# A nanobody against a Streptococcus transposase

The starting design was a 121-residue nanobody that sat with all three CDR loops against a mostly helical surface of a Streptococcus transposase, or possibly one domain of it.

Target sequence: MNSPITSIPGIGSRLGAIILAEIKTIHNFKNPNQLQAFAGLDPAIYQSGQMDNTGHMVKRGSSYLRYALIQAAKLISMYSPHFKAYLRLKISQGKHYNVAVTLVAKKLIRIIYHLLKNNQTFDEAKLR

Starting nanobody: QVQLVESGGGLVQAGDSLRLSCAASGLTFSIFSMGWFRQAPGREREFVASIDFLGFSNYGTDSVKGRFAISRDNAKNTMYLQMNSLKPEDTAVYYCAADADGLGGGRADYWGQGTQVTVSS

A model of the two together, with the target as the first chain:
Amino acid sequence: MNSPITSIPGIGSRLGAIILAEIKTIHNFKNPNQLQAFAGLDPAIYQSGQMDNTGHMVKRGSSYLRYALIQAAKLISMYSPHFKAYLRLKISQGKHYNVAVTLVAKKLIRIIYHLLKNNQTFDEAKLR
Amino acid sequence: QVQLVESGGGLVQAGDSLRLSCAASGLTFSIFSMGWFRQAPGREREFVASIDFLGFSNYGTDSVKGRFAISRDNAKNTMYLQMNSLKPEDTAVYYCAADADGLGGGRADYWGQGTQVTVSS
Repeated sequence: MNSPITSIPGIGSRLGAIILAEIKTIHNFKNPNQLQAFAGLDPAIYQSGQMDNTGHMVKRGSSYLRYALIQAAKLISMYSPHFKAYLRLKISQGKHYNVAVTLVAKKLIRIIYHLLKNNQTFDEAKLR
Repeated sequence: QVQLVESGGGLVQAGDSLRLSCAASGLTFSIFSMGWFRQAPGREREFVASIDFLGFSNYGTDSVKGRFAISRDNAKNTMYLQMNSLKPEDTAVYYCAADADGLGGGRADYWGQGTQVTVSS
């Protein structure tokens, strides 16, 4: 796999392939908020941009993308000092672990957007 | 103990520029989204600008777009708001805000005490 997102700690070939297959092209997304909403990671009311054969909106983002991002979030929280500090902060604020991991995934998808949009590899130092 | 301290406010003439600073302590600055809100007398607090942990910025209204620029320096634990072409309507108390999850919805984990900006005609 020759994608910049596999440079992210916790995203290997398998998770990377799932994420890329679900995104298809980063150019479908105007900004990181759109990609985050597509992944079903916006805690506000979600409305999928998908259309049925009659042109009506169909609910939900990609469950495969969400699953892959949650798994990657667990791993990057172990390997990245930035995400470890973030997870610890959310736990200290009283969030349940599963909620805190979902919040890690929200930050992670924004990094993925940046790396794909600019064809750049992950650099922990930029998060310091 | 988390502290956000604004500076750089003052009295200026219409057309002038100011740079506001927000110095942060007691938090891991790099994991936070930072932002500016303002409140004029008799008005609701208004979102001005935010900058996320990756450096992406958002601006509130058309009145600030193109005139204001938000930036951050993680090495100095400081966020800035460069305000150009100031107008009397920019007169307000400007508040620094920090939130680990973004500043949407007008909420934040931490708030500064505010700095007064007054623009005379």

Numbering runs sequentially along each chain and follows no antibody scheme. In CDR1, Ile31 lay against target His82, Ala85, Tyr86 and Leu89, with Phe32 also on Leu89 and Ser30 at the target's C-terminus. In CDR2, Phe53 and Leu54 met target Ile111, while Phe56 reached target His114. CDR3 brought Ala100 and Asp101 to target Tyr86, with Asp101 also meeting Lys90. Framework Asn74 rested against target Arg128.

All structures and binding outcomes here were computed predictions, with nothing measured. Each mutant was made from the running best and compared with it.

## CDR2 and the acidic residue of CDR3

The first mutant was Asp52Phe/Phe53Tyr. Asp52 had no stable partner, whereas Phe53 lay against target His82, Lys107, Ile111 and Leu127. Following these replacements, the binder was predicted to bind far less tightly. No reliable binding mode emerged. A hydroxyl at 53 may have suited that largely nonpolar site poorly, or a ring at 52 may have crowded the loop, but the pair could not be separated.

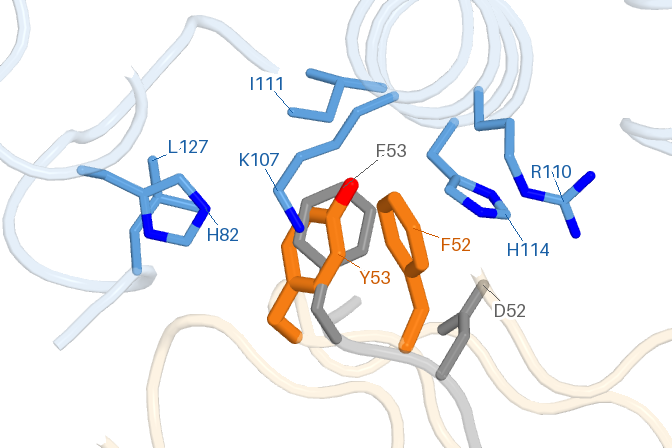
Asp52Phe/Phe53Tyr near target His82, Lys107, Ile111 and Leu127, with old side chains gray, new ones orange and target residues blue. In every panel, a dashed line is a polar contact in that particular model; only those that persist from model to model count as bonds in the text.

Phe56Leu exchanged the ring resting on target His114 for a smaller, branched side chain. This was likely a better binder than the starting design, and it became the running best. Leu56 made no lasting contact with the target, so the contacts did not explain the gain, though they suggested that the ring was dispensable.

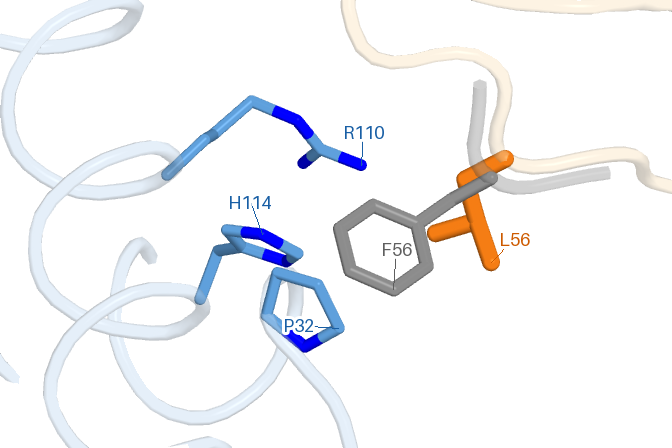
Phe56Leu beside target Pro32, Arg110 and His114.

Asp101Glu lengthened the side chain that hydrogen-bonded to target Tyr86 and formed a salt bridge with Lys90. With it swapped in, the nanobody ended up a much weaker binder in the prediction. The model found no convincing placement. Since the charge was unchanged, the extra methylene may have been hard to accommodate in the loops as they then stood.

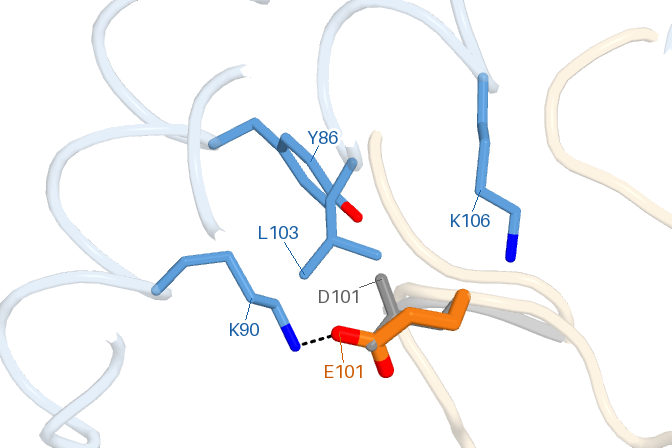
Asp101Glu with target Tyr86, Lys90, Leu103 and Lys106.

Phe53Ile/Leu56Phe removed the ring that met target His82, Lys107, Ile111 and Leu127, and restored one at 56, where leucine had no regular partner. After this change, predicted binding was far weaker, and the complex could not be modelled with confidence. Phe56 had been compatible with a defined complex at the start, which made position 53 the likelier cause.

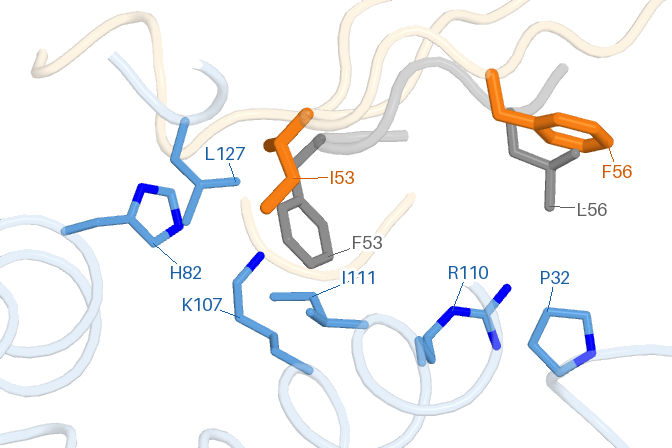
Phe53Ile/Leu56Phe near target Pro32, His82, Lys107, Ile111 and Leu127.

Phe53Leu/Asp101Gly altered the same Phe53 contacts and removed the carboxylate serving target Tyr86 and Lys90. The result was likely a far poorer binder than the running best. It had no dependable docked position, and either the lost ring or the lost charge could have been responsible.

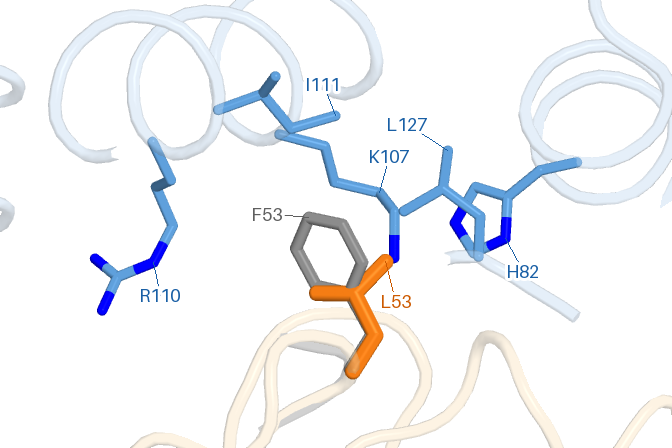
Phe53Leu overlaid on the earlier design's pose, among target His82, Lys107, Ile111 and Leu127.

Ile31Val/Asp101Glu paired the longer acid with a shorter CDR1 side chain. Ile31 had covered target His82, Ala85, Tyr86 and Leu89, with its backbone hydrogen-bonded to Lys107, while Asp101 held Tyr86 and Lys90. Swapping in both gave a much weaker predicted binder. Its placement was again uncertain. Asp101Glu alone had done the same, so this showed only that valine did not rescue it.

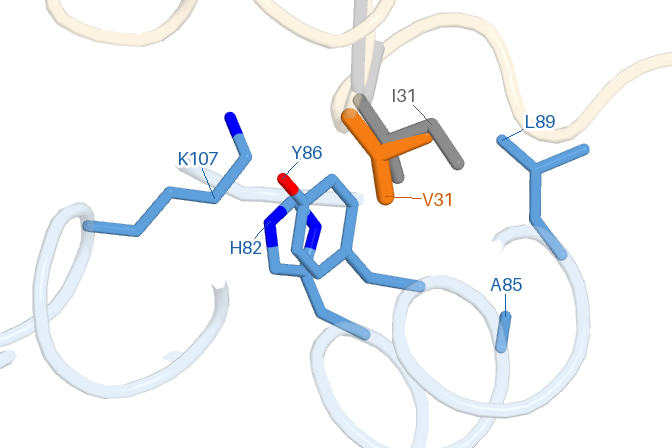
Ile31Val against target His82, Ala85, Tyr86, Leu89 and Lys107.

Asp101Val put a small hydrophobic residue in place of the acid bound to target Tyr86 and Lys90. Following this replacement, the binder was expected to hold the target far less tightly. It docked differently, with Val101 against target Phe122, Lys126 and Leu127. The shift suggested that the polar contacts at 101 had helped fix the original orientation.

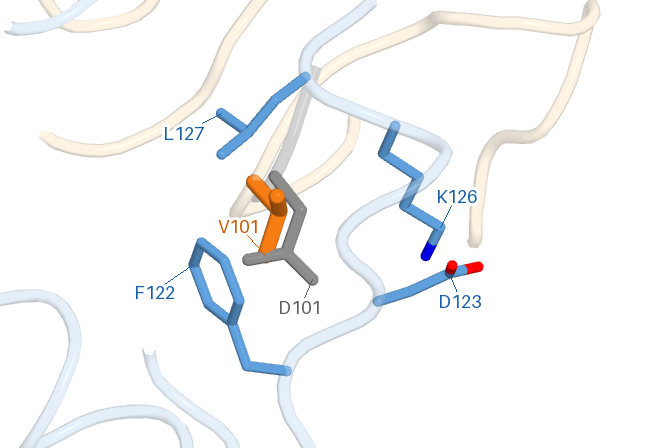
Asp101Val with the old binder overlaid on the new pose, near target Phe122, Asp123, Lys126 and Leu127.

## The edges of CDR1 and CDR3

Ser30Gly/Ser33Ala removed two hydroxyls. Ser30 had hydrogen-bonded to the backbone of target Leu127 and leaned on Arg128, while Ser33 had no consistent contact. This mutant was likely on par with the running best and was not kept. Gly30 only grazed target His82, Leu127 and Arg128, and Ala33 stayed uninvolved. The hydrogen bond apparently added little, perhaps because water could substitute at the rim.

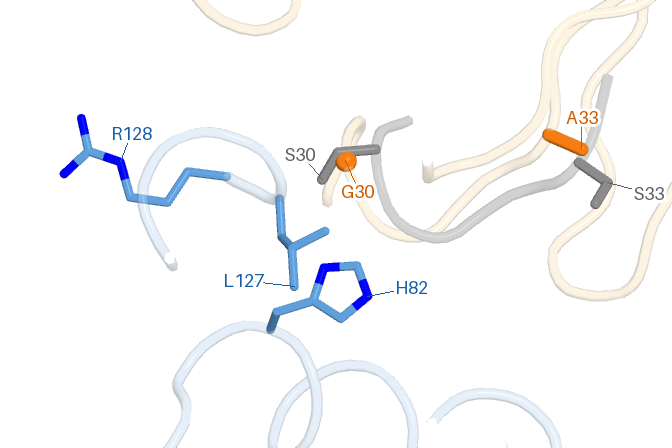
Ser30Gly/Ser33Ala near target His82, Leu127 and Arg128.

Gly106Ser added a small side chain at a CDR3 position with no steady partner on the target. With serine swapped in, the nanobody was predicted to bind much like the running best, which kept its glycine. Ser106 did not engage the target either, and the loop seemed to tolerate it.

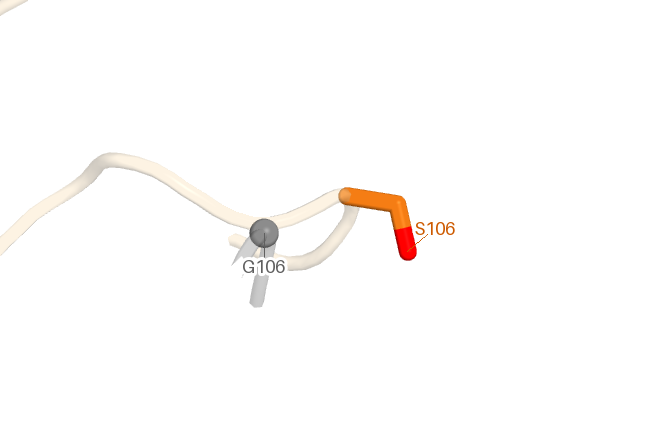
Gly106Ser, with no target residue close enough to be drawn.

## The face around target Tyr86

Ala100Arg replaced the methyl group touching target Tyr86 with a long, positive side chain. Following this replacement, computed binding was far weaker. No trustworthy complex was obtained. Arginine may have been too bulky, and its charge may have repelled target Lys90 or competed for the binder's own Asp101.

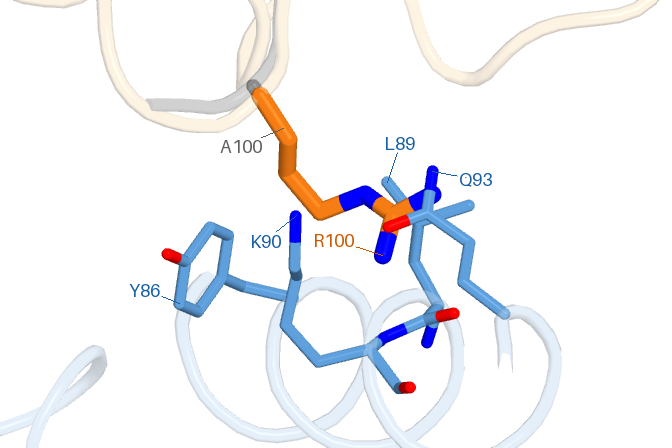
Ala100Arg overlaid on the earlier design's pose, near target Tyr86, Leu89, Lys90 and Gln93.

Ile31Leu/Ala100Ser approached this face from two loops. Ile31 had lain across target His82, Ala85, Tyr86 and Leu89, with a backbone hydrogen bond to Lys107, and Ala100 had touched Tyr86. The pair made for a likely better binder and became the running best.

Leu31 kept all of isoleucine's contacts. Ser100 hydrogen-bonded to target Lys90 and made a backbone hydrogen bond with Tyr86, so a small polar residue seemed well suited there. Elsewhere, Ser30 lost its bond to target Leu127 and Phe53 left target His82. This mutant alone could not divide the credit between the replacements.

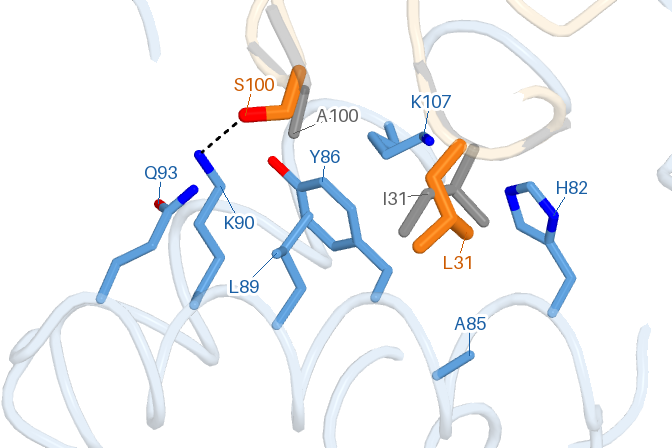
Ile31Leu/Ala100Ser with target His82, Ala85, Tyr86, Leu89, Lys90 and Lys107.

Leu31Ile reverted just the residue spanning target His82, Ala85, Tyr86 and Leu89, leaving Ser100 in place. With isoleucine back, the nanobody ended up a weaker predicted binder, so Leu31 stayed. Ile31 kept target His82, Tyr86 and the backbone bond to Lys107, but missed Ala85 and Leu89. Ser30 regained its hydrogen bond, while Ser100 lost its backbone bond to target Tyr86 and Asn74 left target Arg128. Leucine thus contributed in its own right, probably because branching farther from the backbone fitted this helix better alongside Ser100.

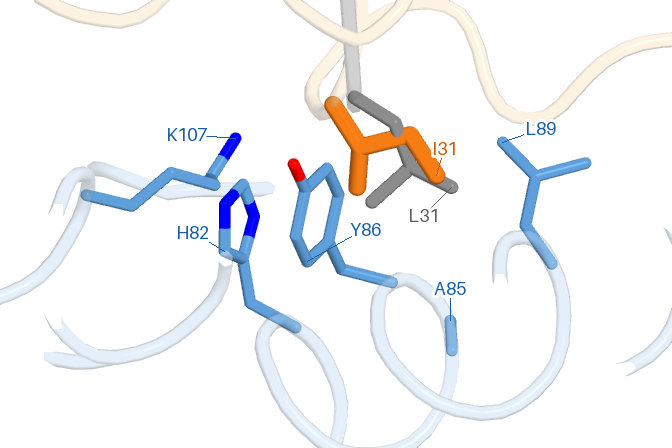
Leu31Ile against target His82, Ala85, Tyr86, Leu89 and Lys107.

## The patches around target Ile111 and Lys90

Leu54Met changed the CDR2 residue now lying against target Arg110 and Ile111. Following this replacement, the binder was predicted to bind about as tightly as the running best, and leucine was retained. Met54 made the same contacts, which suggested that the spot accepted more than one hydrophobic shape.

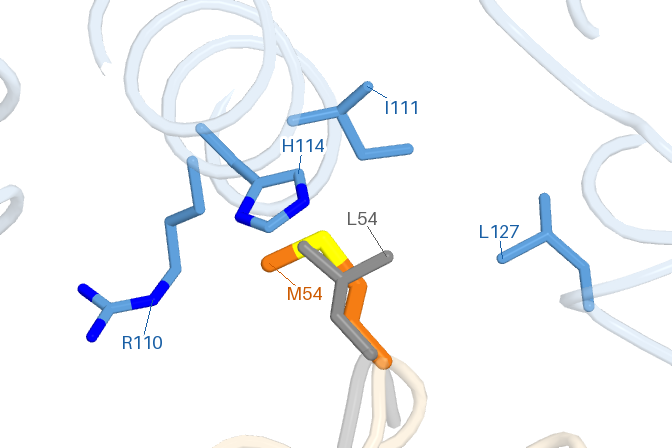
Leu54Met near target Arg110, Ile111, His114 and Leu127.

Asp101Ala cut away the carboxylate that still bound target Tyr86 and Lys90. This was likely a far poorer binder than the running best. The model could not settle on a complex. Even with Ser100 bonded to the same target residues, the interface appeared to need an acid at 101.

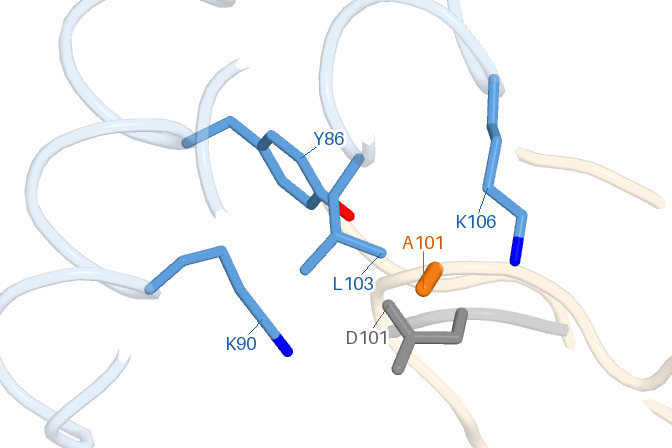
Asp101Ala with target Tyr86, Lys90, Leu103 and Lys106.

Asp101Glu was then tried alongside Leu31 and Ser100, again replacing the aspartate that held target Tyr86 and Lys90. This time the swap yielded a stronger predicted binder, the new running best. Glu101 gave up the hydrogen bond to Tyr86, but formed salt bridges with target Lys90 and Lys95 and nestled against Lys90 and Leu103.

The same replacement had been very costly before Ile31Leu/Ala100Ser, so its effect depended on its surroundings. One plausible reading was that Ser100 now secured target Tyr86, freeing the longer acid to reach Lys95, although a role for Leu31 could not be excluded.

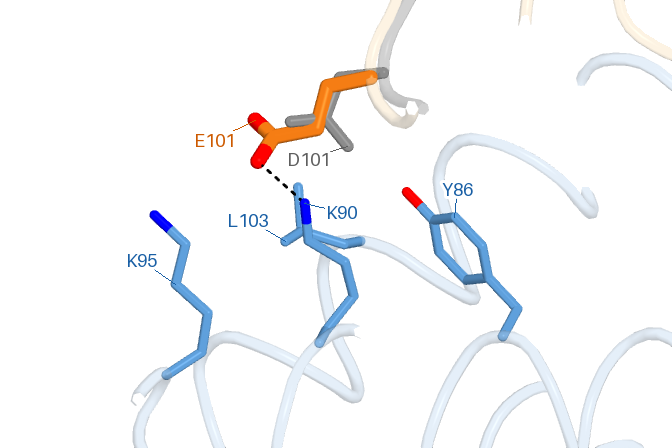
Asp101Glu with target Tyr86, Lys90, Lys95 and Leu103.

Phe53Ile, now on its own, replaced the ring seated against target Lys107, Ile111 and Leu127. After this change, the binder was expected to bind far less tightly. Ile53 touched target His82, Lys107 and Leu127 but lost Ile111. Leu56 picked up target His114, while Leu31 lost its backbone bond to target Lys107. The smaller side chain probably could not fill the site, letting the neighbouring loops shift.

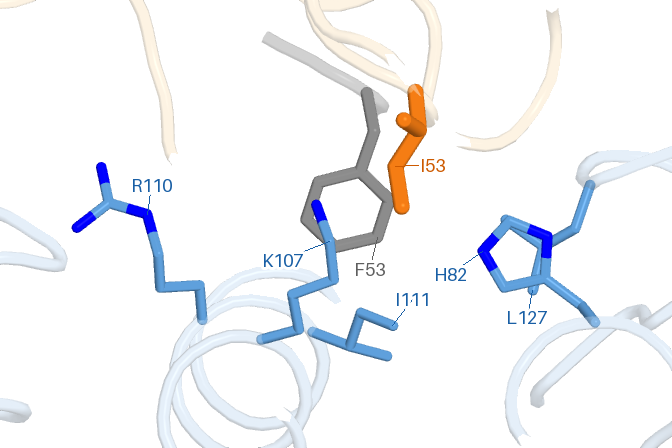
Phe53Ile among target His82, Lys107, Ile111 and Leu127.

Leu54Ile/Asp109Leu altered the leucine on target Arg110 and Ile111, together with a CDR3 aspartate that only brushed target Gln93. The mutant was likely on par with the running best and was not adopted. Ile54 lay against target His114 instead, and Leu109 remained at the fringe of Gln93. Both positions seemed permissive, though opposing effects could have cancelled.

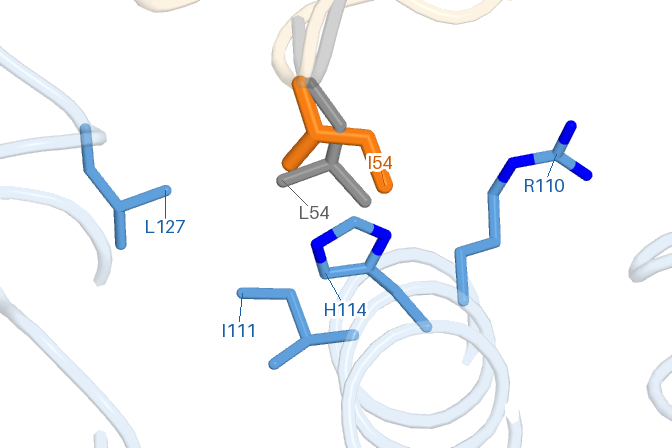
Leu54Ile near target Arg110, Ile111, His114 and Leu127.

## The whole interface

The best design overall carried Ile31Leu/Phe56Leu/Ala100Ser/Asp101Glu. It was predicted to bind far better than the starting nanobody, with a confidently modelled interface. In that complex, Asp52 also formed a salt bridge with target Arg110, and Asn74 hydrogen-bonded to the backbone of target Arg128.

Final sequence: QVQLVESGGGLVQAGDSLRLSCAASGLTFSLFSMGWFRQAPGREREFVASIDFLGLSNYGTDSVKGRFAISRDNAKNTMYLQMNSLKPEDTAVYYCAADSEGLGGGRADYWGQGTQVTVSS

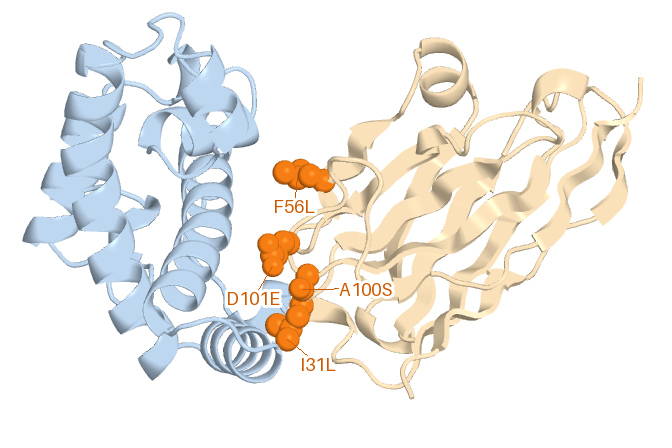
The final complex, with the target pale blue, the binder pale orange and side chains that differ from the start as orange spheres.

The predictions favored two hydrophobic anchors beside a polar one. Leucine at binder position 31 best covered target His82, Ala85, Tyr86 and Leu89, and phenylalanine at 53 suited the site formed by target Lys107, Ile111 and Leu127. In CDR3, they favored a small residue at 100 and an acid at 101 facing the target's lysines, with glutamate preferred only once Leu31 and Ser100 were present. Leucine outdid phenylalanine at 56, while 30, 33, 54, 106 and 109 tolerated the replacements tried.

By the same predictions, the things to avoid were giving up the phenylalanine at 53, removing the negative charge at 101, and placing a bulky positive residue at 100 next to target Lys90.